The target is thioredoxin: MPILQVVDSSFEAEVIKSDRIVLVDFWAHWCGPCRMIAPVVNEIANEYQNVIKVVKVDTDSNPAIAAEYGIRSIPTIMIFKNGTRVDTVIGAVPKSTLINTLDKYL

The starting binder is a nanobody, numbered sequentially along its chain: EVQLVESGGGLVQAGGSLRLSCAASGFTVSTNPMGWYRQAPGKQRVVVASISRWGDTYYPDSVKGRFTISRDNAKNTVYLQMNSLKPEDTAVYYCAKMDYRSYEDRHWGQGTQVTVSS

Structure prediction before any mutation:
């Protein structure tokens, strides 16, 4: 299953109102490190598919969301629980870093 | 000092074409991701074309097939070829030097107005 691309108009429904933990990948098409982390995010989405929701936000096409959450660099991974951002990971980090961060909230 | 100077905007009839230019100084366009963005009145600035440092291009569906971003590395210049223009393409168009580490502090040009009349 492809990871859902979330837009300014769908962010509330898909992320804020989700009853599952949501991992949000903020990215852009021109971003080299974003390409590096993409397969890692896909692996996590597959491995945790019945536990968490994984979505992507293209910051170039969705500047309102990017501004609201103060995106200063990409990639940025945010973890939402019960509609609230509970953690943020900056940059193209190893898979183990993302999993260790995510496991704190499961 | 990073500088970006856009030119080539103007008034054009629907169905027409324009070529925007972005002359860059203070950095090399061939080794940096570059983009074209537009801002219509009352709307946010959104991407219409980007090119990675390796030459991969991206276009949103609203302009795909009509707009083409390119670089002339010898002139340190980025272009946006806009074909089959529509009234909804009316906006100020901005050239940008992008940096994934400084997303909020991207370097922008002054913008060039494109007006497409029906």
């Amino acid at each position: 299953m492809p990871i859902l691309q979330v837009v300014d108009s769908s962010f509330e429904a898909e992320v804020i109102k989700s009853d599952r933990i949501v991992l949000v990948d903020f990215w852009a098409h021109w971003c080299g490190p974003c390409r590096m982390i993409a397969p890692v995010v896909n692996e996590i989405a597959n491995e945790y598919q019945n536990v968490i929701k994984v979505v992507k936000v293209d910051t170039d096409s969705n500047p309102a969301i990017a501004a609201e959450y103060g995106i200063r660099s990409i990639p940025t991974i945010m973890i939402f629980k019960n509609g609230t951002r509970v953690d943020t990971v900056i940059g193209a980090v190893p898979k183990s870093t993302l999993i260790n961060t995510l496991d704190k909230y499961l | 000092e990073v500088q970006l100077v856009e030119s080539g905007g103007g008034l054009v009839q629907a169905g027409g074409s324009l070529r925007l230019s972005c002359a860059a100084s203070g950095f090399t366009v061939s080794t940096n991701p570059m983009g074209w963005y537009r801002q219509a009145p009352g709307k946010q600035r959104v991407v219409v074309a980007s090119i990675s440092r390796w030459g991969d291009t991206y276009y949103p569906d609203s302009v795909k097939g009509r707009f083409t971003i390119s670089r002339d590395n010898a002139k340190n210049t980025v272009y946006l070829q806009m074909n089959s223009l529509k009234p909804e393409d009316t906006a100020v168009y901005y050239c940008a030097k992008m940096d994934y580490r400084s997303y909020e502090d991207r370097h922008w040009g002054q913008g060039t107005q494109v007006t497409v009349s029906s």

All structures and effects described here come from computation, and none from experiment.

Q: What happens with S50F/Y100V, which enlarges a side chain in CDR2 and shrinks one in CDR3?

A: The variant is a far poorer predicted binder. In the starting design, Ser50 lies against target Trp30, while Tyr100 covers target Trp30, Pro33 and Ile74 and forms a backbone hydrogen bond with Ile74. No reliable pose emerges for the variant. Phenylalanine may crowd the tryptophan, or valine may leave too much surface uncovered. The start remains the working design.

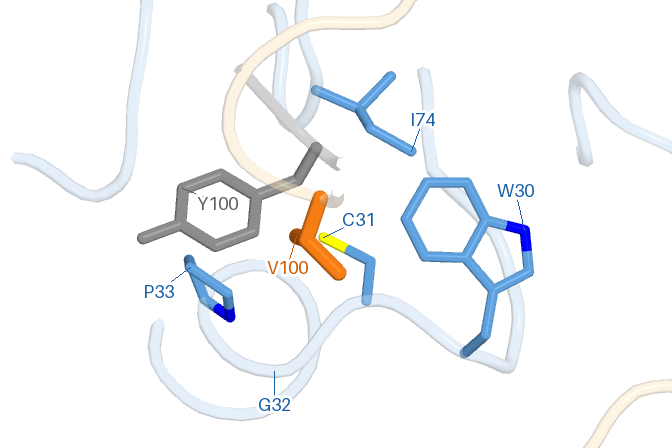
Y100V laid onto the earlier pose near target Trp30, Pro33 and Ile74, with the old side chain gray, the new one orange and target residues blue. Only one of the repeated predictions is pictured each time, with dashes for its possible hydrogen bonds; some don't hold up in repeat predictions, and the text doesn't count them.

Q: Does it matter if D56E lengthens an acidic side chain in CDR2?

A: Predicted affinity is essentially unchanged. Asp56 forms a salt bridge with target Arg35, and glutamate does the same, so the pairing seems to tolerate an extra methylene. Elsewhere, binder Trp54 loses touch with target Gly32, and binder Tyr103 with target Ile71. The working design keeps aspartate.

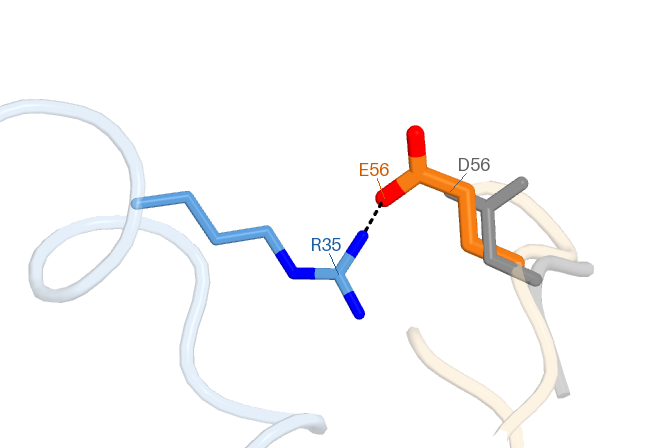
D56E beside target Arg35.

Q: How does the binder fare with S52W/R106H, in CDR2 and CDR3 respectively?

A: The predicted loss is large. Ser52 only grazes target Trp30 and Arg35, whereas Arg106 makes a salt bridge with target Asp60. The variant cannot be placed with confidence. A bulky indole may not fit where serine sits, and the shorter, mostly neutral histidine is unlikely to preserve the bridge, but the two effects cannot be separated. Neither change is kept.

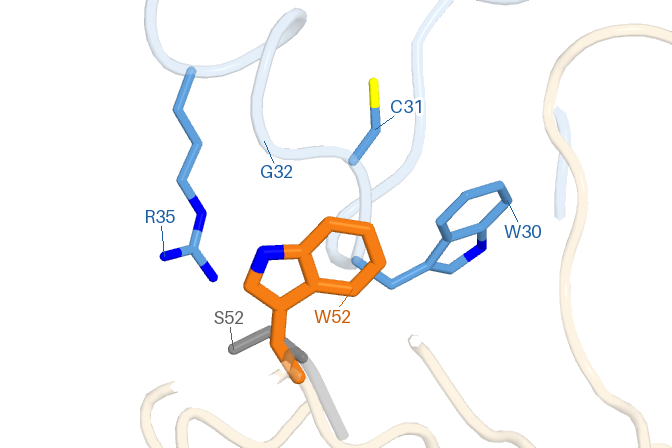
S52W overlaid on the earlier pose, with target Trp30, Cys31, Gly32 and Arg35.

Q: What if W54Y/Y58L replaces two aromatic residues in CDR2?

A: This is expected to reduce affinity sharply. Trp54 rests on target Gly32, and Tyr58 on target His29. Flat rings suit both the exposed backbone of a glycine and the ring of a histidine, so smaller replacements may cover them less well. Without a dependable pose that remains an inference, and the pair is set aside.

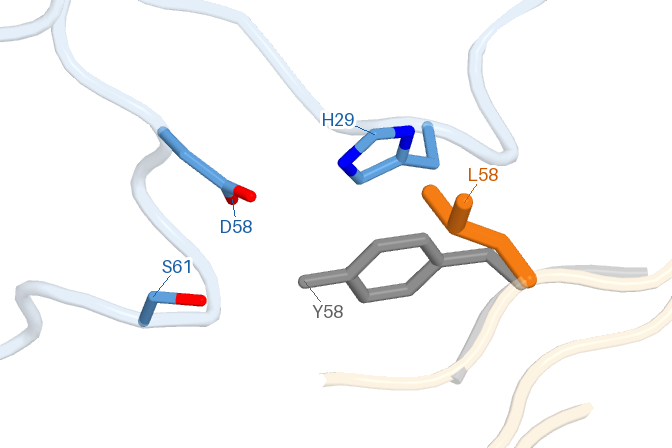
Y58L superimposed on the earlier pose, near target His29, Asp58 and Ser61.

Q: What comes of P33L/M98K, which puts leucine in CDR1 and lysine in CDR3?

A: A much poorer predicted binder results, and it is not carried forward. The binder's Pro33 and Met98 both press against target Trp30. The variant's placement is uncertain, but lysine would bring a charge into a nonpolar contact, and leucine would replace a compact, rigid ring with a larger, flexible side chain. Either could be responsible.

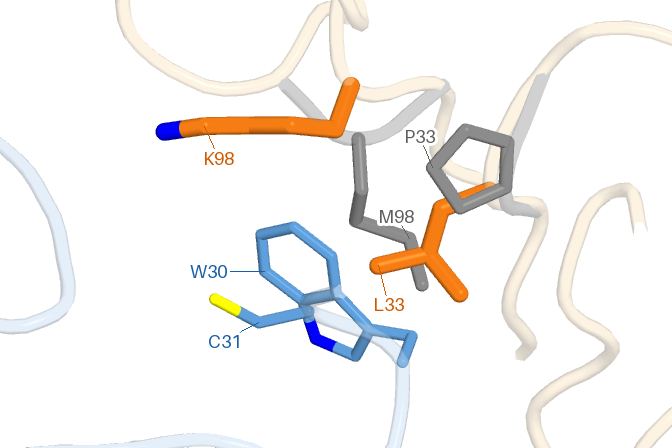
P33L/M98K laid onto the earlier pose beside target Trp30 and Cys31.

Q: What does Y103P do on its own in CDR3?

A: It brings a large predicted loss. Tyr103 contacts target Trp30, Thr59 and the stretch from Ile71 to Ile74. It also hydrogen-bonds to Thr59 and pairs its backbone with that of target Arg72. Proline has no amide hydrogen and restricts the backbone, so it may disrupt this pairing or bend the loop, though there is no trustworthy pose to confirm it. The working design is still the start.

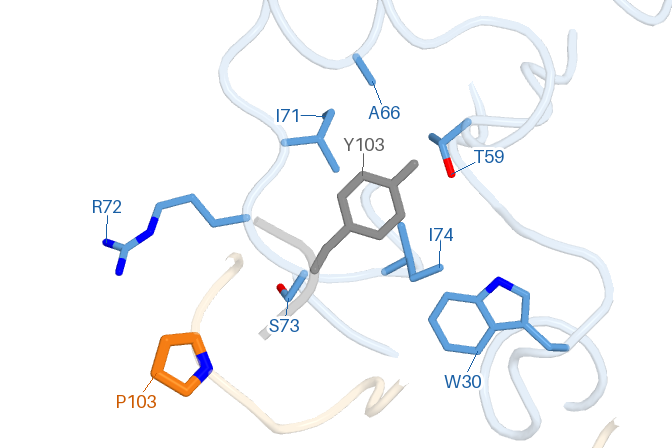
Y103P overlaid on the earlier pose, among target Trp30, Thr59 and Ile71 to Ile74.

Q: And P33T/M98R, with threonine in CDR1 and arginine in CDR3?

A: Predicted affinity falls steeply, and the pair is dropped. Two nonpolar neighbors of target Trp30 become polar, and no convincing complex is obtained. Both variants with a positive charge at binder position 98 fare badly, which suggests that charge is unwelcome there. Both also remove binder Pro33, however, so the cause stays open.

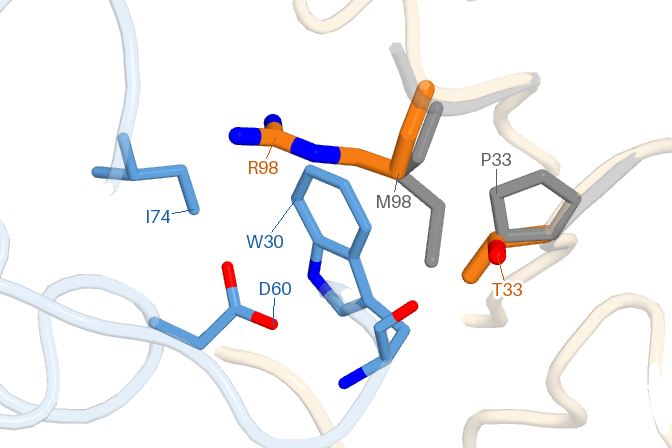
P33T/M98R superimposed on the earlier pose, with target Trp30, Asp60 and Ile74.

Q: What follows when Y103I puts a branched aliphatic side chain in CDR3?

A: The variant is a far better predicted binder and becomes the working design. Ile103 gives up tyrosine's hydrogen bonds to target Thr59 and its contact with Ser73. It still nestles among target Trp30, Thr59, Ile71, Arg72 and Ile74, and it keeps the backbone bond to Arg72. This largely nonpolar site apparently rewards a compact hydrophobic fit more than those extra hydrogen bonds, which must compete with water.

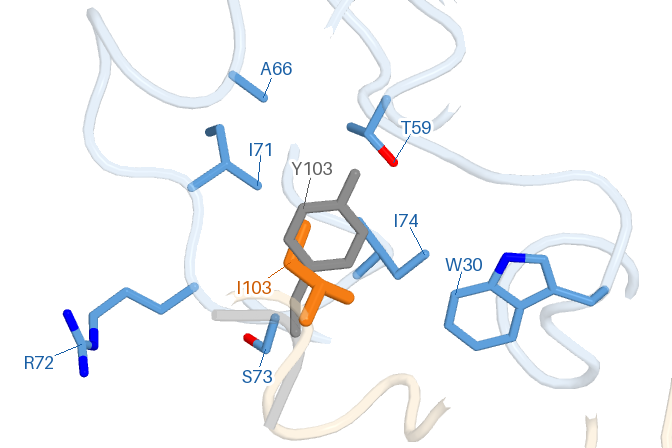
Y103I among target Trp30, Thr59 and Ile71 to Ile74.

Q: What is the effect of removing two negative charges from CDR3 with D99G/D105N?

A: It is expected to reduce affinity, so both aspartates stay. Binder position 99 only brushes target Trp30 before and after, and position 105 has no lasting contact. Elsewhere, binder Val47 and Arg101 gain backbone bonds to target Asp60 and Ile74, respectively, but binder Ser50, Ser52 and Tyr100 all lose their packing against Trp30. The changes may act indirectly, through the shape of the loop.

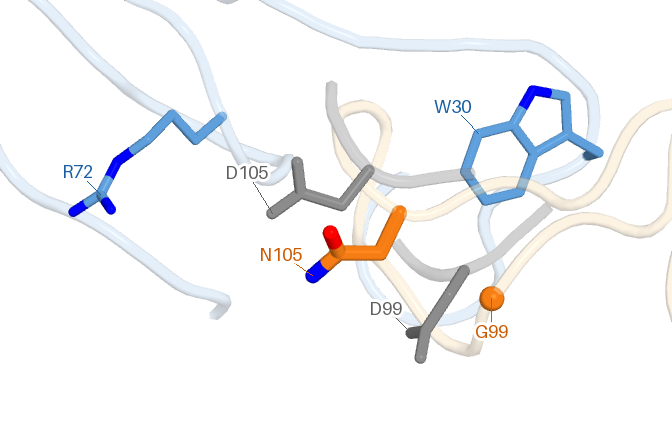
D99G/D105N with target Trp30 and Arg72.

Q: How about Y58R/E104D, which adds a positive charge to CDR2 and shortens an acid in CDR3?

A: This is a predicted gain, and both changes enter the working design. Arg58 lies against target His29 as tyrosine does, and Asp104 retains glutamate's packing and salt bridge with target Arg72. Binder Ser50 gains a hydrogen bond to His29, while framework residues Tyr37 and Gln44 let go of target Asp60 and Pro63. These mixed shifts do not clearly explain the gain or assign it to either change.

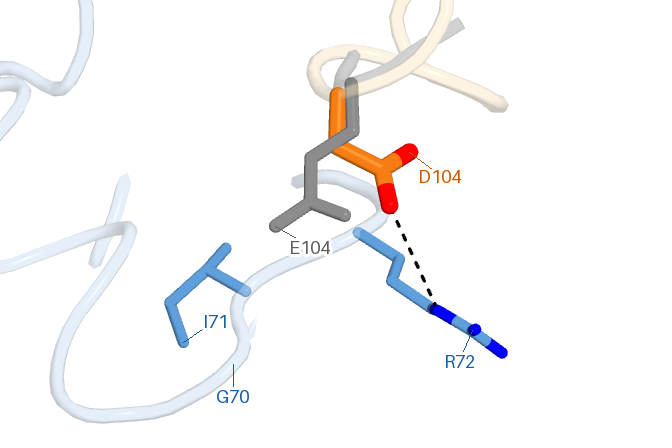
E104D next to target Gly70, Ile71 and Arg72.

Q: Where does R58Y/M98L lead, returning tyrosine to CDR2 and placing leucine in CDR3?

A: It is expected to enhance affinity, and the working design takes both changes. Tyr58 keeps the contact with target His29, and Leu98 the one with target Trp30. Binder Tyr37 and Gln44 recover their contacts with target Asp60 and Pro63, while the hydrogen bond from binder Ser50 disappears. Leucine, nonpolar and less flexible than methionine, may suit the indole well, although its contribution is not isolated.

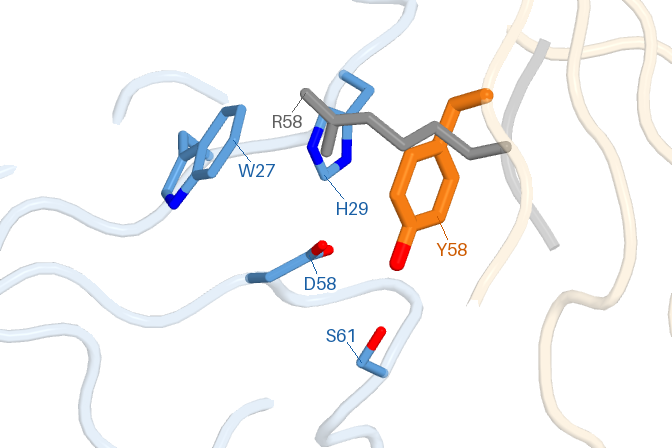
R58Y with target Trp27, His29, Asp58 and Ser61.

Q: What happens when I51Y/I103H exchanges isoleucines in CDR2 and CDR3 for rings?

A: The result is a poorer predicted binder, and both isoleucines are retained. Binder position 51 hardly reaches target Trp30 with either residue. His103 keeps the backbone bond to target Arg72 and gains a hydrogen bond to Thr59 and contact with Ser73, but no longer packs against Trp30, Ile71 or Arg72. Binder Tyr100 also loses target Cys31. This fits a preference for aliphatic packing at position 103, though Tyr51 may contribute.

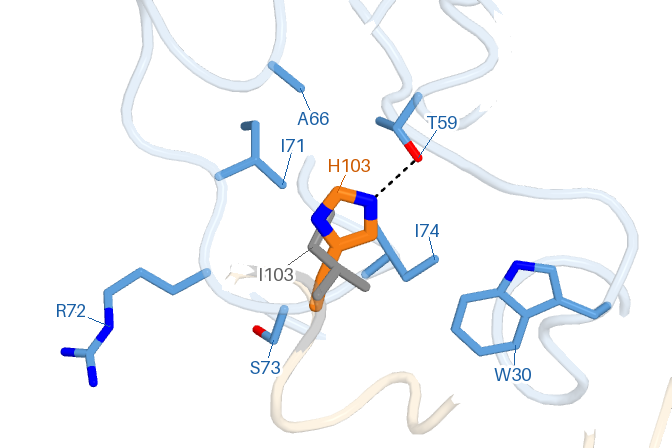
I103H among target Trp30, Thr59 and Ile71 to Ile74.

Q: What about Y58A/L98F, which takes a ring from CDR2 and adds one to CDR3?

A: A large predicted loss follows, and the variant is set aside. Ala58 still touches target His29 and Phe98 still meets target Trp30, but the framework loses packing: Tyr37 against target Asp60, and Gln44 and Val46 against target Pro63. Alanine offers much less surface, and phenylalanine may push the partners out of alignment, so either change could matter.

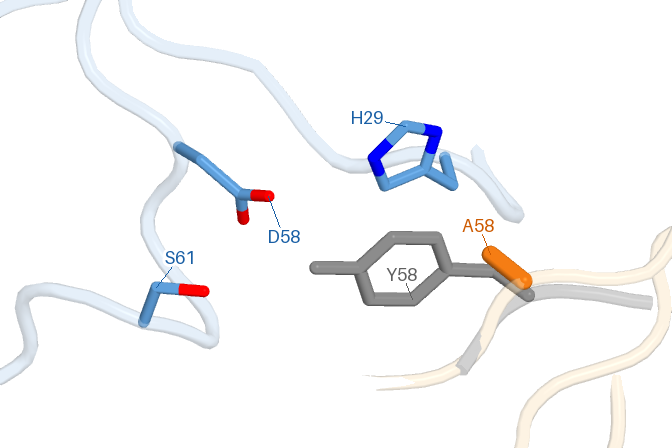
Y58A near target His29, Asp58 and Ser61.

Q: Does S102M, a longer and less polar side chain in CDR3, make a difference?

A: Predicted binding stays about level. Serine and methionine alike only skim target Arg72, so the added hydrophobic surface seems to find nothing to cover. Ser102 remains in the working design.

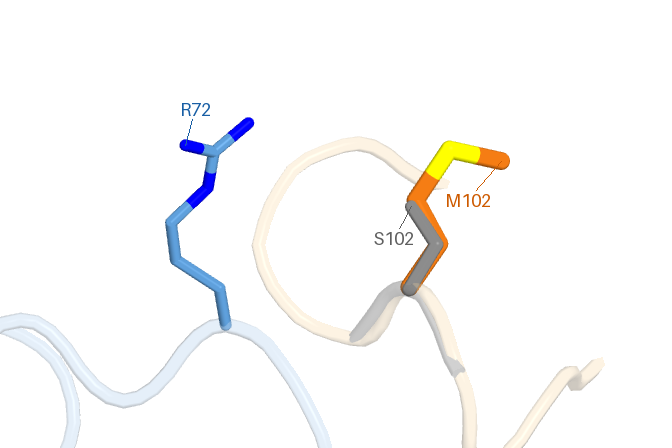
S102M beside target Arg72.

Q: How does W54R/R106K do, with arginine in CDR2 and lysine in CDR3?

A: Little change in affinity is expected, and the pair is not adopted. Trp54's contact with target Gly32 gives way to Arg54 lying against target Arg35, close to a like charge. Lys106 scarcely reaches target Asp60, so that salt bridge is lost. The contacts look unfavorable and do not explain the even outcome, which suggests that neither original interaction is indispensable here.

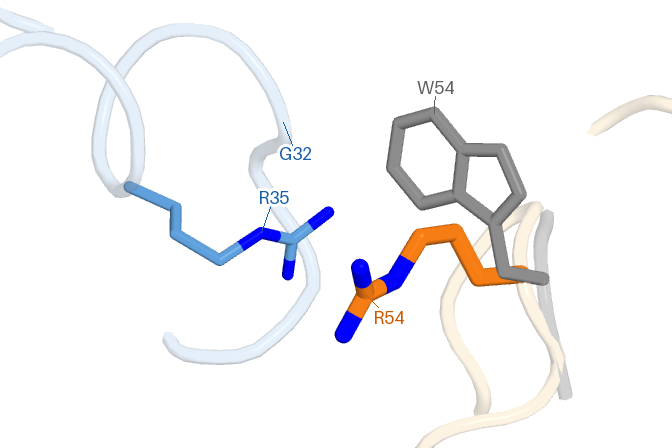
W54R with target Gly32 and Arg35.

Q: What does R101Y do by trading a charge for an aromatic ring in CDR3?

A: It is expected to reduce affinity greatly. Arg101 makes only glancing contact with target Arg72 and Ser73. Tyr101 instead meets target Pro33 and forms a backbone bond with Ile74, and binder Tyr100 and Asp104 gain backbone bonds to target Gly32 and Arg72. Yet binder Pro33, Ser50 and Ser52 all come away from target Trp30. The new contacts apparently cannot make up for loosening the grip on that tryptophan, and Arg101 stays.

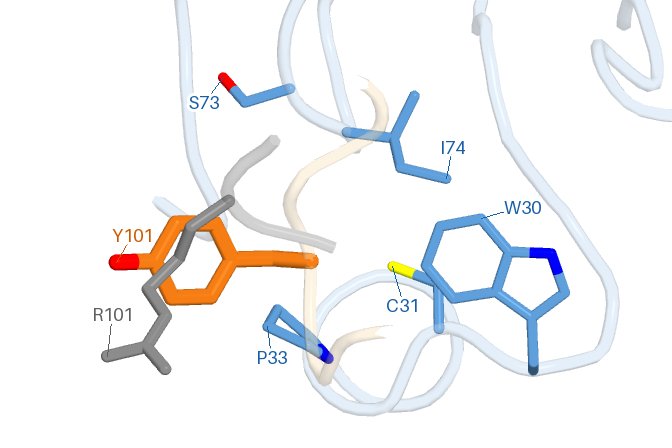
R101Y with target Trp30, Pro33, Ser73 and Ile74.

The best design overall carries M98L/Y103I/E104D and is a far better predicted binder than the start: EVQLVESGGGLVQAGGSLRLSCAASGFTVSTNPMGWYRQAPGKQRVVVASISRWGDTYYPDSVKGRFTISRDNAKNTVYLQMNSLKPEDTAVYYCAKLDYRSIDDRHWGQGTQVTVSS

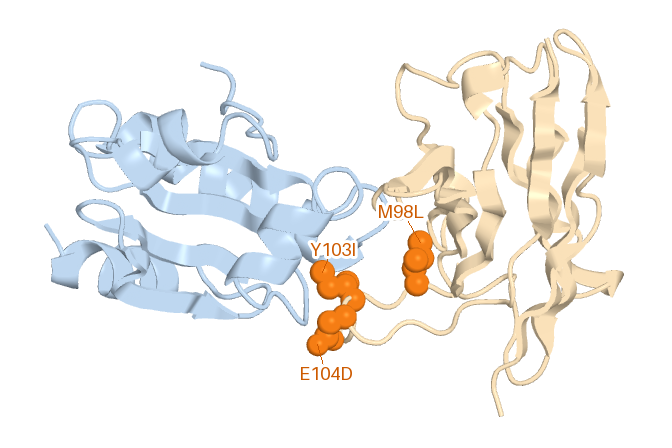
The whole final complex, with the target pale blue, the binder pale orange and the side chains of M98L/Y103I/E104D as orange spheres.

The predictions favor a binder that surrounds target Trp30, using binder Pro33, small residues at 50 and 52, an aliphatic residue such as leucine at 98, and the ring of Tyr100. The clearest single preference is for isoleucine at 103, between that tryptophan and the target loop from Ile71 to Ile74, which binder positions 100 and 103 also hold through backbone hydrogen bonds. Around this center, the favored design has Tyr58 against target His29, acids at 56 and 104 facing target Arg35 and Arg72, and framework contacts with target Asp60 and Pro63.

The predictions argue against proline at binder position 103 and tyrosine at 101. Less certainly, because these changes come in pairs, they disfavor bulky rings at 50, 52 or 98, positive charge at 98 and histidine at 103. Above all, they discourage giving up packing around target Trp30 in exchange for extra hydrogen bonds.